# Nanobody substitutions against chloroplastic 30S ribosomal protein 3

Target, chloroplastic 30S ribosomal protein 3 from Chattonellaceae (possibly one domain): MSKFYFKVVWLKYCIGISVDKKLKNSYRVPITSFYFWPRVDGWKLLKHELELKPWLSERERVTILNGYTRIISIWKDCLEQVDYFDINSFEKDLNFTLVAID

Starting binder, a 119-residue nanobody: EVQLLESGGGLVQPGGSLRLSCAASGRTSDFLRMAWFRQAPGKERELVSEIFWLGGSNYADSVKGRFTISRDNSKNTLYLQMNSLKPEDTAVYYCNAFLFDDDGAYRYWGQGTLVTVSS

Here is the predicted structure of the unmutated complex.
Amino acid sequence: MSKFYFKVVWLKYCIGISVDKKLKNSYRVPITSFYFWPRVDGWKLLKHELELKPWLSERERVTILNGYTRIISIWKDCLEQVDYFDINSFEKDLNFTLVAID
Amino acid sequence: EVQLLESGGGLVQPGGSLRLSCAASGRTSDFLRMAWFRQAPGKERELVSEIFWLGGSNYADSVKGRFTISRDNSKNTLYLQMNSLKPEDTAVYYCNAFLFDDDGAYRYWGQGTLVTVSS
């Protein structure tokens, strides 16, 4: 069963996200570009890129786009100093890795 | 301007049920994510449940199996069906909506509705 991993560049004023797919041989293969927010509409750009990959199912595209939205929402919560949001409570079904943080 | 108005809170006995509603006004665009948060007195606000425009929903472990989030796109309304309520569920419940727009990501909050679970 394949899984998606989100690579996250978590910066003070922007957030960048790309997606990998886990293969059976423990390799992670990048399947999207990095999309940075808020400078461009990364959600729409990601959606268009995923539509160009006919080997992804509709369910897989939805999973990726929902993950993108969730991660940006969490990032905005942290920036707006909303009371501590338990990232672990909702990330049990997300695999993400911080590849940079400032 | 977007406004979110919660309703359906109240006093209920343990084991009872309530249905919260959140009506969005001020625009007809689809929010990419809507969510319910809650905050008990003296505690941090916590995410209870979320639902995505593309489909799919998630729940905090403490409410899984008891709460159901849903969305009625024709009425632009978010719901939270709360069953098997416990005193620990007592809190002010807030509606939250998230969308991307031309110049950023926007989050909107409702004013909250109080749920009290006591015998």

The site is largely helical. It includes a hydrophobic patch around the target's Trp37, Trp43 and Ile72, the charged Lys47, Arg70 and Asp77, and an aromatic stretch at Tyr84, Phe85 and Phe90. The nanobody's CDR loops start against the patch and neighboring helix, with its framework beside the aromatic stretch.

All structures and outcomes here are computed, and none comes from an assay. Each trial modifies the incumbent, the best binder so far. Numbering is sequential along each chain, not by an antibody scheme.

## Trial 1

Arg33→Leu + Phe100→Leu is predicted to improve binding greatly and becomes the incumbent. Position 33 in CDR1 only grazes the target with either side chain. In CDR3, Leu100 keeps phenylalanine's packing against the target's Trp37 and Ile72 but gives up Trp43 and Tyr68, while the framework gains contact with target Tyr84. A smaller residue may seat the binder better, though neither substitution is isolated.

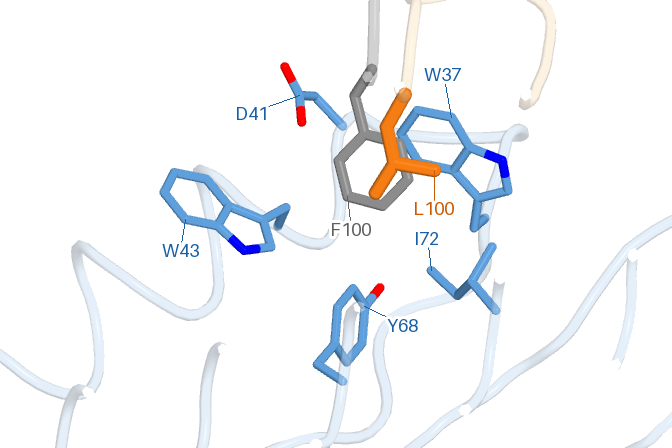
Phe100→Leu beside Trp37, Trp43, Tyr68 and Ile72, with the old side chain gray, the new one orange and target residues blue. The close-ups each come from a single predicted structure, whose polar contacts are dashed; the description keeps to bonds found in a majority of the models.

## Trial 2

Leu32→Tyr + Phe52→Gln is expected to hurt badly, leaving no reliable pose. In the incumbent, CDR1's Leu32 rests on target Trp43, and CDR2's Phe52 covers target Asn66, Thr69 and Arg70. Flexible glutamine may be a poor replacement for that flat ring, or tyrosine may crowd Trp43.

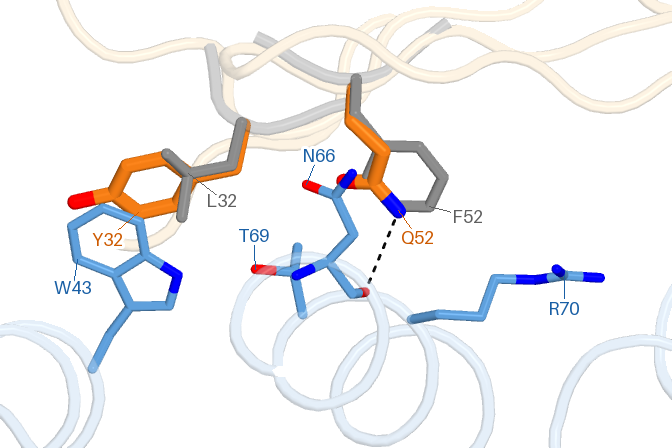
Phe52→Gln and Leu32→Tyr near target Trp43, Asn66, Thr69 and Arg70.

## Trial 3

Phe98→His + Leu100→Ile is strongly disfavored by the calculation, which finds no dependable placement. The incumbent's Phe98, in CDR3, lies along the target helix at Thr69, Ile72 and Ser73. Isoleucine keeps position 100 hydrophobic, so the smaller, more polar histidine is the likelier cause.

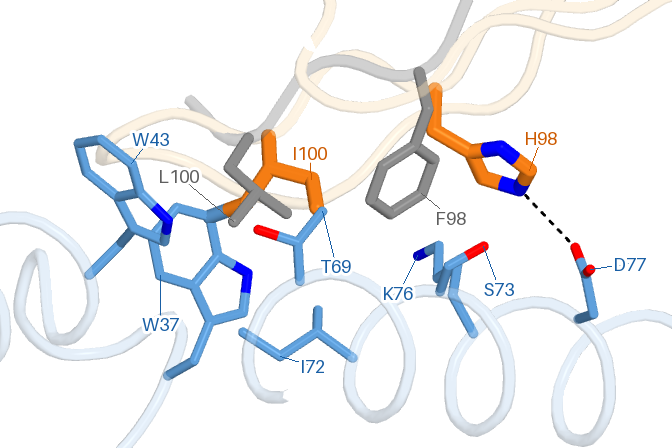
Phe98→His and Leu100→Ile near target Trp37, Thr69, Ile72 and Ser73.

## Trial 4

With Leu32→Asn + Phe98→His, predicted binding is severely impaired. Asn32 leaves target Trp43 and only brushes Thr69. His98 hydrogen-bonds to target Ser73 but loses the packing on Thr69 and Ile72. Both histidine variants fare poorly, suggesting that a hydrogen bond cannot replace phenylalanine's nonpolar coverage.

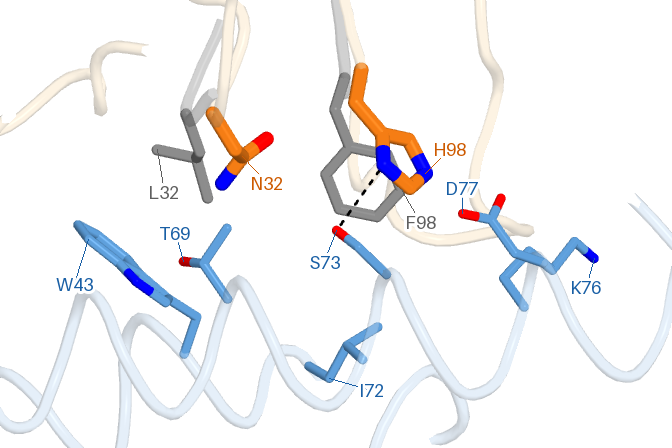
Phe98→His and Leu32→Asn near target Trp43, Thr69, Ile72 and Ser73.

## Trial 5

Phe52→Tyr + Ala105→Val leaves predicted binding about the same, and the incumbent stays. Tyr52 packs where phenylalanine does. In CDR3, Val105 keeps the backbone hydrogen bond to target Lys76 and also reaches Trp37 and Ile72. The framework's Leu47 and Ala60 lose target Phe90, however, which may offset that gain.

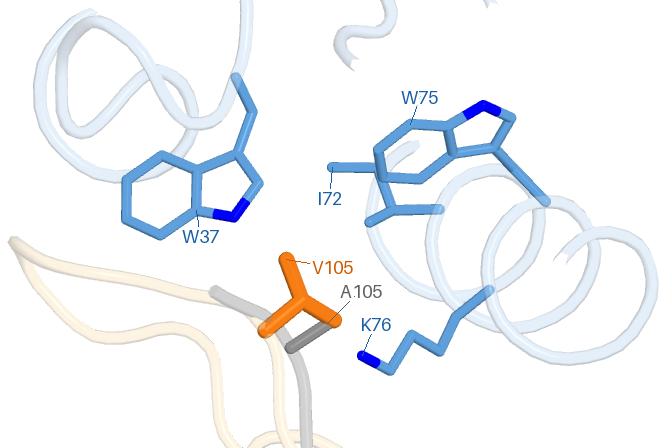
Ala105→Val beside target Trp37, Ile72, Trp75 and Lys76.

## Trial 6

Leu32→Gly + Asn58→Phe is expected to hurt. Glycine has no side chain to lay on target Trp43. In CDR2, Phe58 gives up asparagine's packing against target Phe90 and merely skims Arg70 and Ser89. The binder's Ala60 loses Phe90 too, so the larger ring may fit this edge poorly.

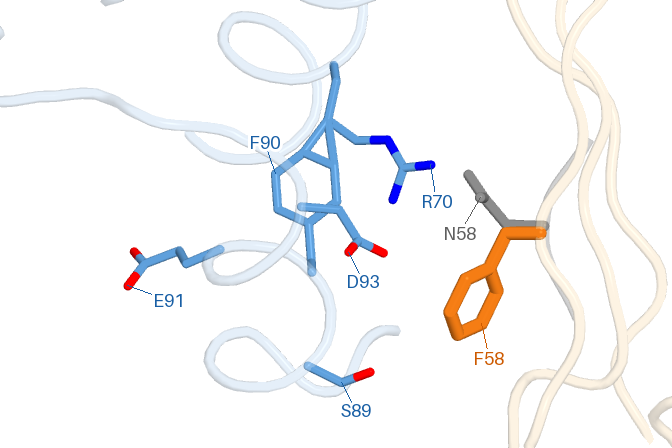
Asn58→Phe near target Arg70, Ser89, Phe90 and Glu91.

## Trial 7

Leu33→Pro + Leu100→Gly is predicted to impair binding sharply, and no convincing complex emerges. Glycine removes the side chain that meets target Trp37 and Ile72 and probably loosens CDR3. Leu33 hardly meets the target, but proline could distort the backbone there.

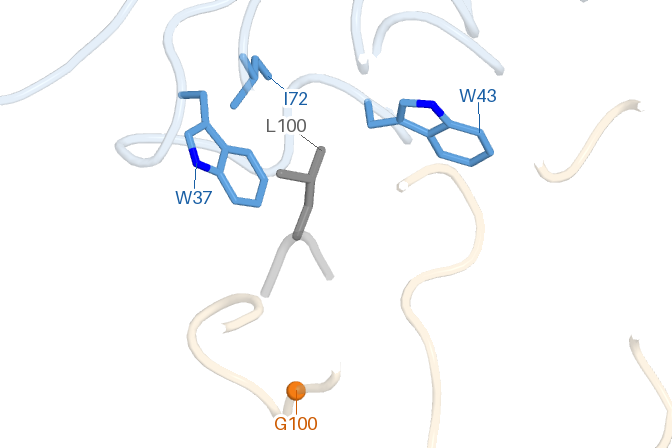
Leu100→Gly, overlaid on the incumbent's pose, with target Trp37, Trp43 and Ile72.

## Trial 8

Leu54→Asn + Leu100→Met is disfavored by the calculation. Met100 preserves leucine's contacts. In CDR2, Asn54 keeps target Val62 and hydrogen-bonds to Asn66, but abandons Trp43 and Leu65. The binder's Gly55 also loses its backbone bond to Asn66, although Trp53 gains a bond there. Asparagine may cover too little of this surface.

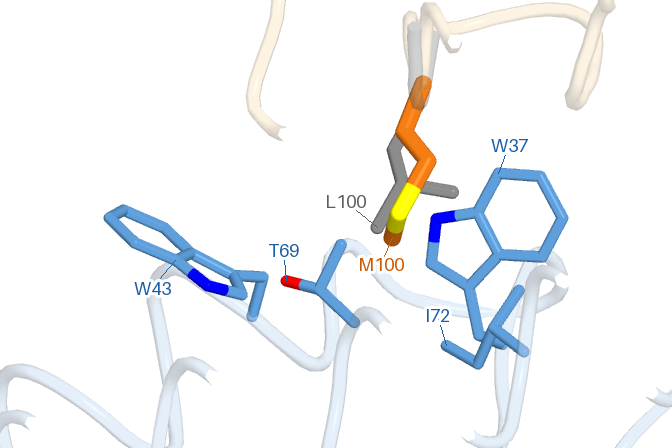
Leu100→Met beside target Trp37, Trp43, Thr69 and Ile72.

## Trial 9

Leu54→Pro + Phe98→Ala is expected to hurt considerably, with no trustworthy pose. Alanine cannot span target Thr69, Ile72 and Ser73 as phenylalanine does. Proline shortens the reach toward target Trp43 and Leu65 and constrains CDR2, so either substitution could be responsible.

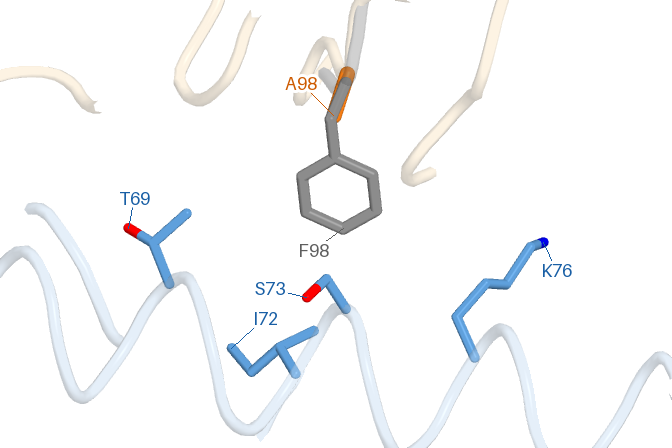
Phe98→Ala, overlaid on the incumbent's pose, with target Thr69, Ile72, Ser73 and Lys76.

## Trial 10

For Leu54→Phe + Phe98→Lys, the prediction is a large impairment, without a settled pose. Lysine puts a charge where a ring covers target Ile72, close to the positive Lys76. Phe54 may also be too bulky for leucine's place among target Trp43, Val62 and Leu65.

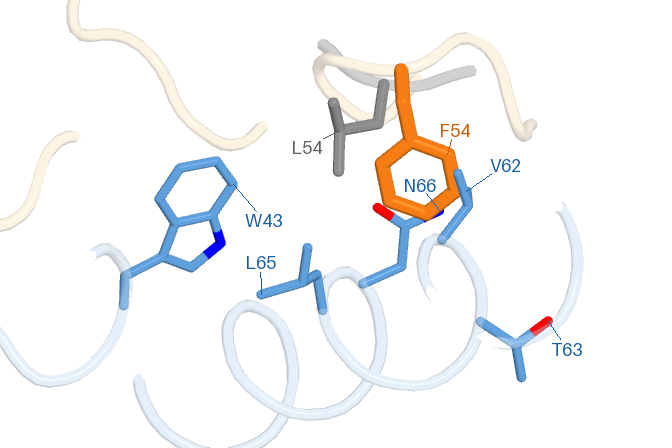
Leu54→Phe, overlaid on the incumbent's pose, with target Trp43, Val62, Leu65 and Asn66.

## Trial 11

Leu99→Lys + Leu100→Phe + Arg107→Ser, all in CDR3, is predicted to impair binding. Position 99 has no lasting target contact either way. Phe100 regains target Trp43, while Ser107 reduces the salt bridge with target Asp77 to a hydrogen bond. The pose shifts, and CDR2 loses packing on target Val62, Thr69 and Phe90. The missing charge pair and the bulkier ring are both plausible causes.

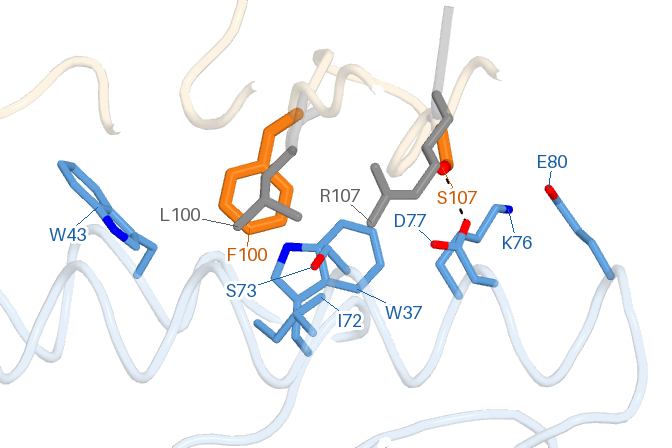
Leu100→Phe and Arg107→Ser near target Trp37, Trp43, Ile72 and Asp77.

## Trial 12

Tyr59→Arg + Phe98→Val + Leu100→Asp is heavily disfavored by the calculation, and the pose is uncertain. CDR2's Tyr59 has only glancing contact with target Phe90, so the CDR3 changes probably matter more. Valine covers less helix than phenylalanine, and aspartate brings a charge against the nonpolar target Trp37 and Ile72.

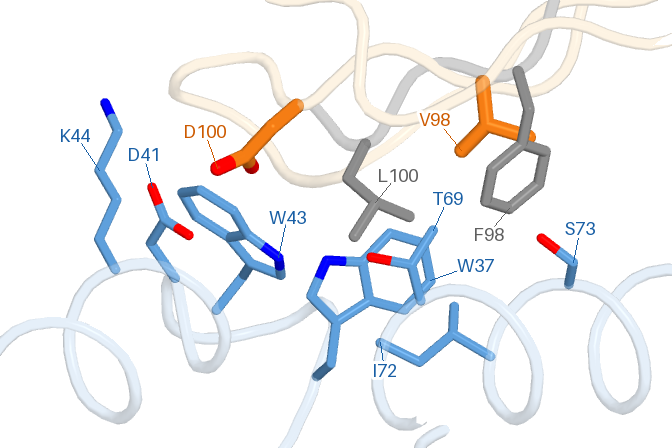
Phe98→Val and Leu100→Asp near target Trp37, Trp43, Thr69 and Ile72.

## Trial 13

Leu54→Glu + Ala105→Val is expected to help and becomes the incumbent. Like leucine, Glu54 packs on target Trp43 and Leu65, but its carboxylate adds a hydrogen bond to Trp43 and a salt bridge with Lys47. Val105 extends to target Ile72 and Trp75, and the binder's Asp102 picks up target Val40 and the Asp41 backbone. Val105 brings no net gain in trial 5, which points to glutamate without isolating it.

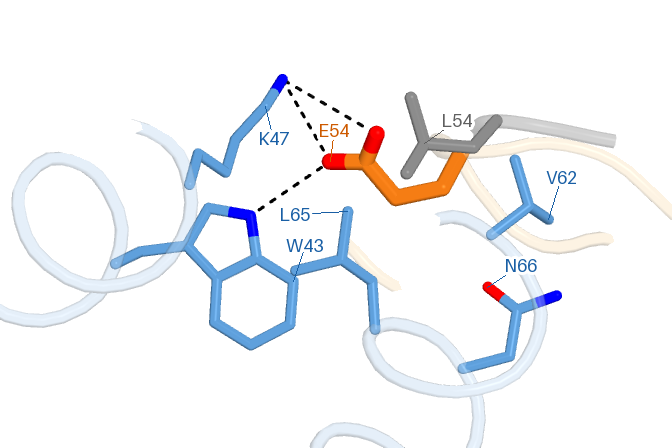
Leu54→Glu beside target Trp43, Lys47, Val62 and Leu65.

## Trial 14

Glu54→Leu + Arg107→Asp is predicted to impair binding drastically, leaving no credible pose. Leucine cannot make glutamate's polar bonds to target Trp43 and Lys47, but earlier incumbents tolerate it. The larger problem is probably Asp107, which replaces the salt bridge to target Asp77 with a like charge.

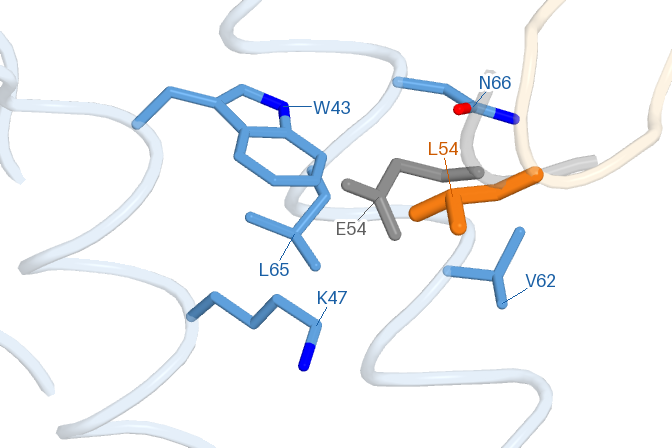
Glu54→Leu beside target Trp43, Lys47, Val62 and Leu65.

## Trial 15

Asp101→Gly + Arg107→Ala is expected to hurt a great deal, and the binder cannot be placed reliably. Asp101 only skirts target Pro38 and Arg39, though glycine could make CDR3 floppier. Alanine removes the salt bridge to target Asp77, a loss shared by every replacement of Arg107.

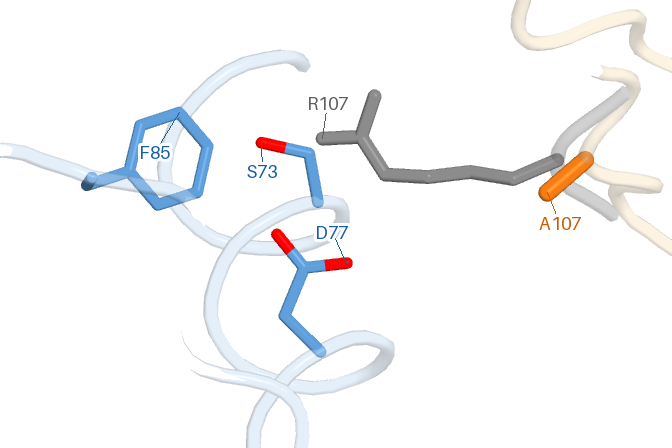
Arg107→Ala, overlaid on the incumbent's pose, with target Ser73, Asp77 and Phe85.

## Trial 16

Phe52→Tyr + Glu54→Gln is strongly disfavored by the calculation. Tyr52 retains the packing on target Asn66 and Thr69. Gln54 matches glutamate in size but loses the Trp43 hydrogen bond, the Lys47 salt bridge and the Leu65 contact on the target. The binder's Leu100 also leaves Trp43. Since trial 5 tolerates Tyr52, losing the carboxylate is the likelier explanation.

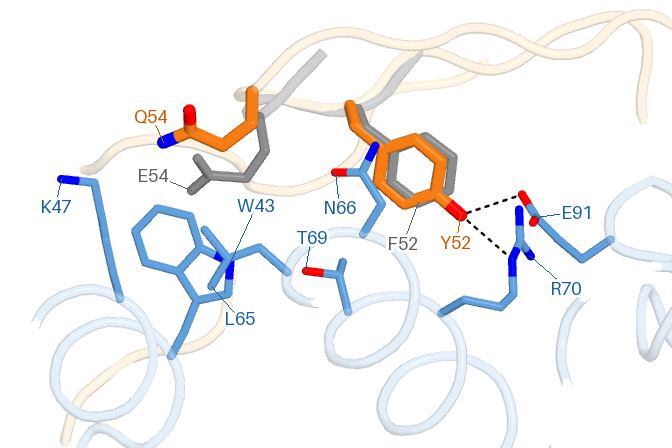
Glu54→Gln and Phe52→Tyr near target Trp43, Lys47, Asn66 and Thr69.

## Trial 17

Leu32→Asn + Phe52→Tyr + Leu100→Ile is predicted to improve binding and becomes the incumbent. Tyr52 keeps the ring's packing and now hydrogen-bonds to target Arg70 and Glu91. Ile100 meets the same target residues as leucine, while Asn32 largely releases target Trp43. Glu54 gains target Val62 but loses its Lys47 salt bridge, so that pairing appears dispensable.

Each of these substitutions also appears in an unsuccessful trial. Their value may depend on context, and none earns the credit alone.

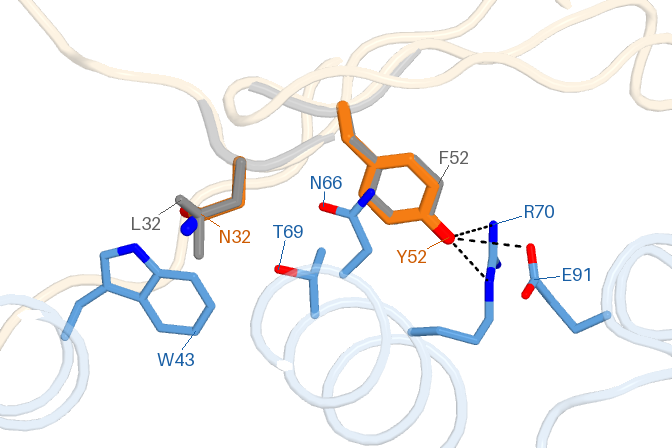
Phe52→Tyr and Leu32→Asn near target Trp43, Thr69, Arg70 and Glu91.

## The best design

Trial 17 gives the best design overall: EVQLLESGGGLVQPGGSLRLSCAASGRTSDFNLMAWFRQAPGKERELVSEIYWEGGSNYADSVKGRFTISRDNSKNTLYLQMNSLKPEDTAVYYCNAFLIDDDGVYRYWGQGTLVTVSS

It carries Leu32→Asn + Arg33→Leu + Phe52→Tyr + Leu54→Glu + Phe100→Ile + Ala105→Val. Its modelled interface is confident, and it is predicted to bind far better than the starting nanobody.

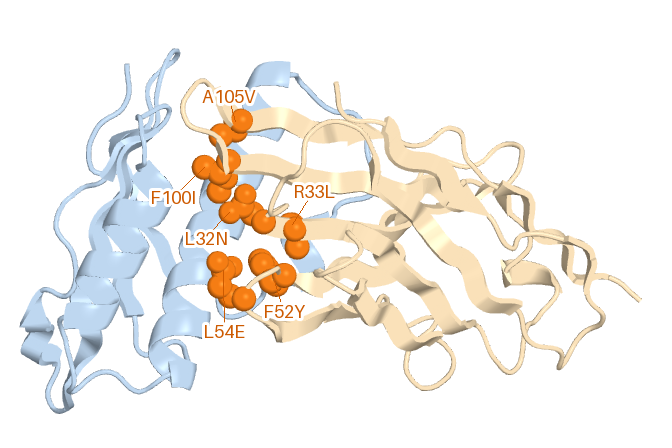
The final complex, with the target pale blue, the binder pale orange and side chains that differ from the start as orange spheres.

## What the target wants

Because substitutions always come in groups, preferences at single positions are inferences. In CDR3, the predictions favor Phe98 along the target helix, leucine or isoleucine at 100 against target Trp37 and Ile72, and Arg107 opposite target Asp77. Alanine or valine suits binder position 105, whose backbone bonds to target Lys76.

In CDR2, they favor an aromatic ring at 52, with tyrosine able to reach target Arg70 and Glu91. Glutamate at 54 both packs on and hydrogen-bonds to target Trp43. Binder Glu50 pairs with target Arg70, and Asn58 and the framework cover target Tyr84, Phe85 and Phe90, although the framework and Glu50 are never varied.

The predictions argue against replacing the binder's Phe98 or Arg107, putting glycine or an acid at 100, neutralizing Glu54, or adding a bulky ring at 58. They favor polar bonds that add to existing packing over those that displace it.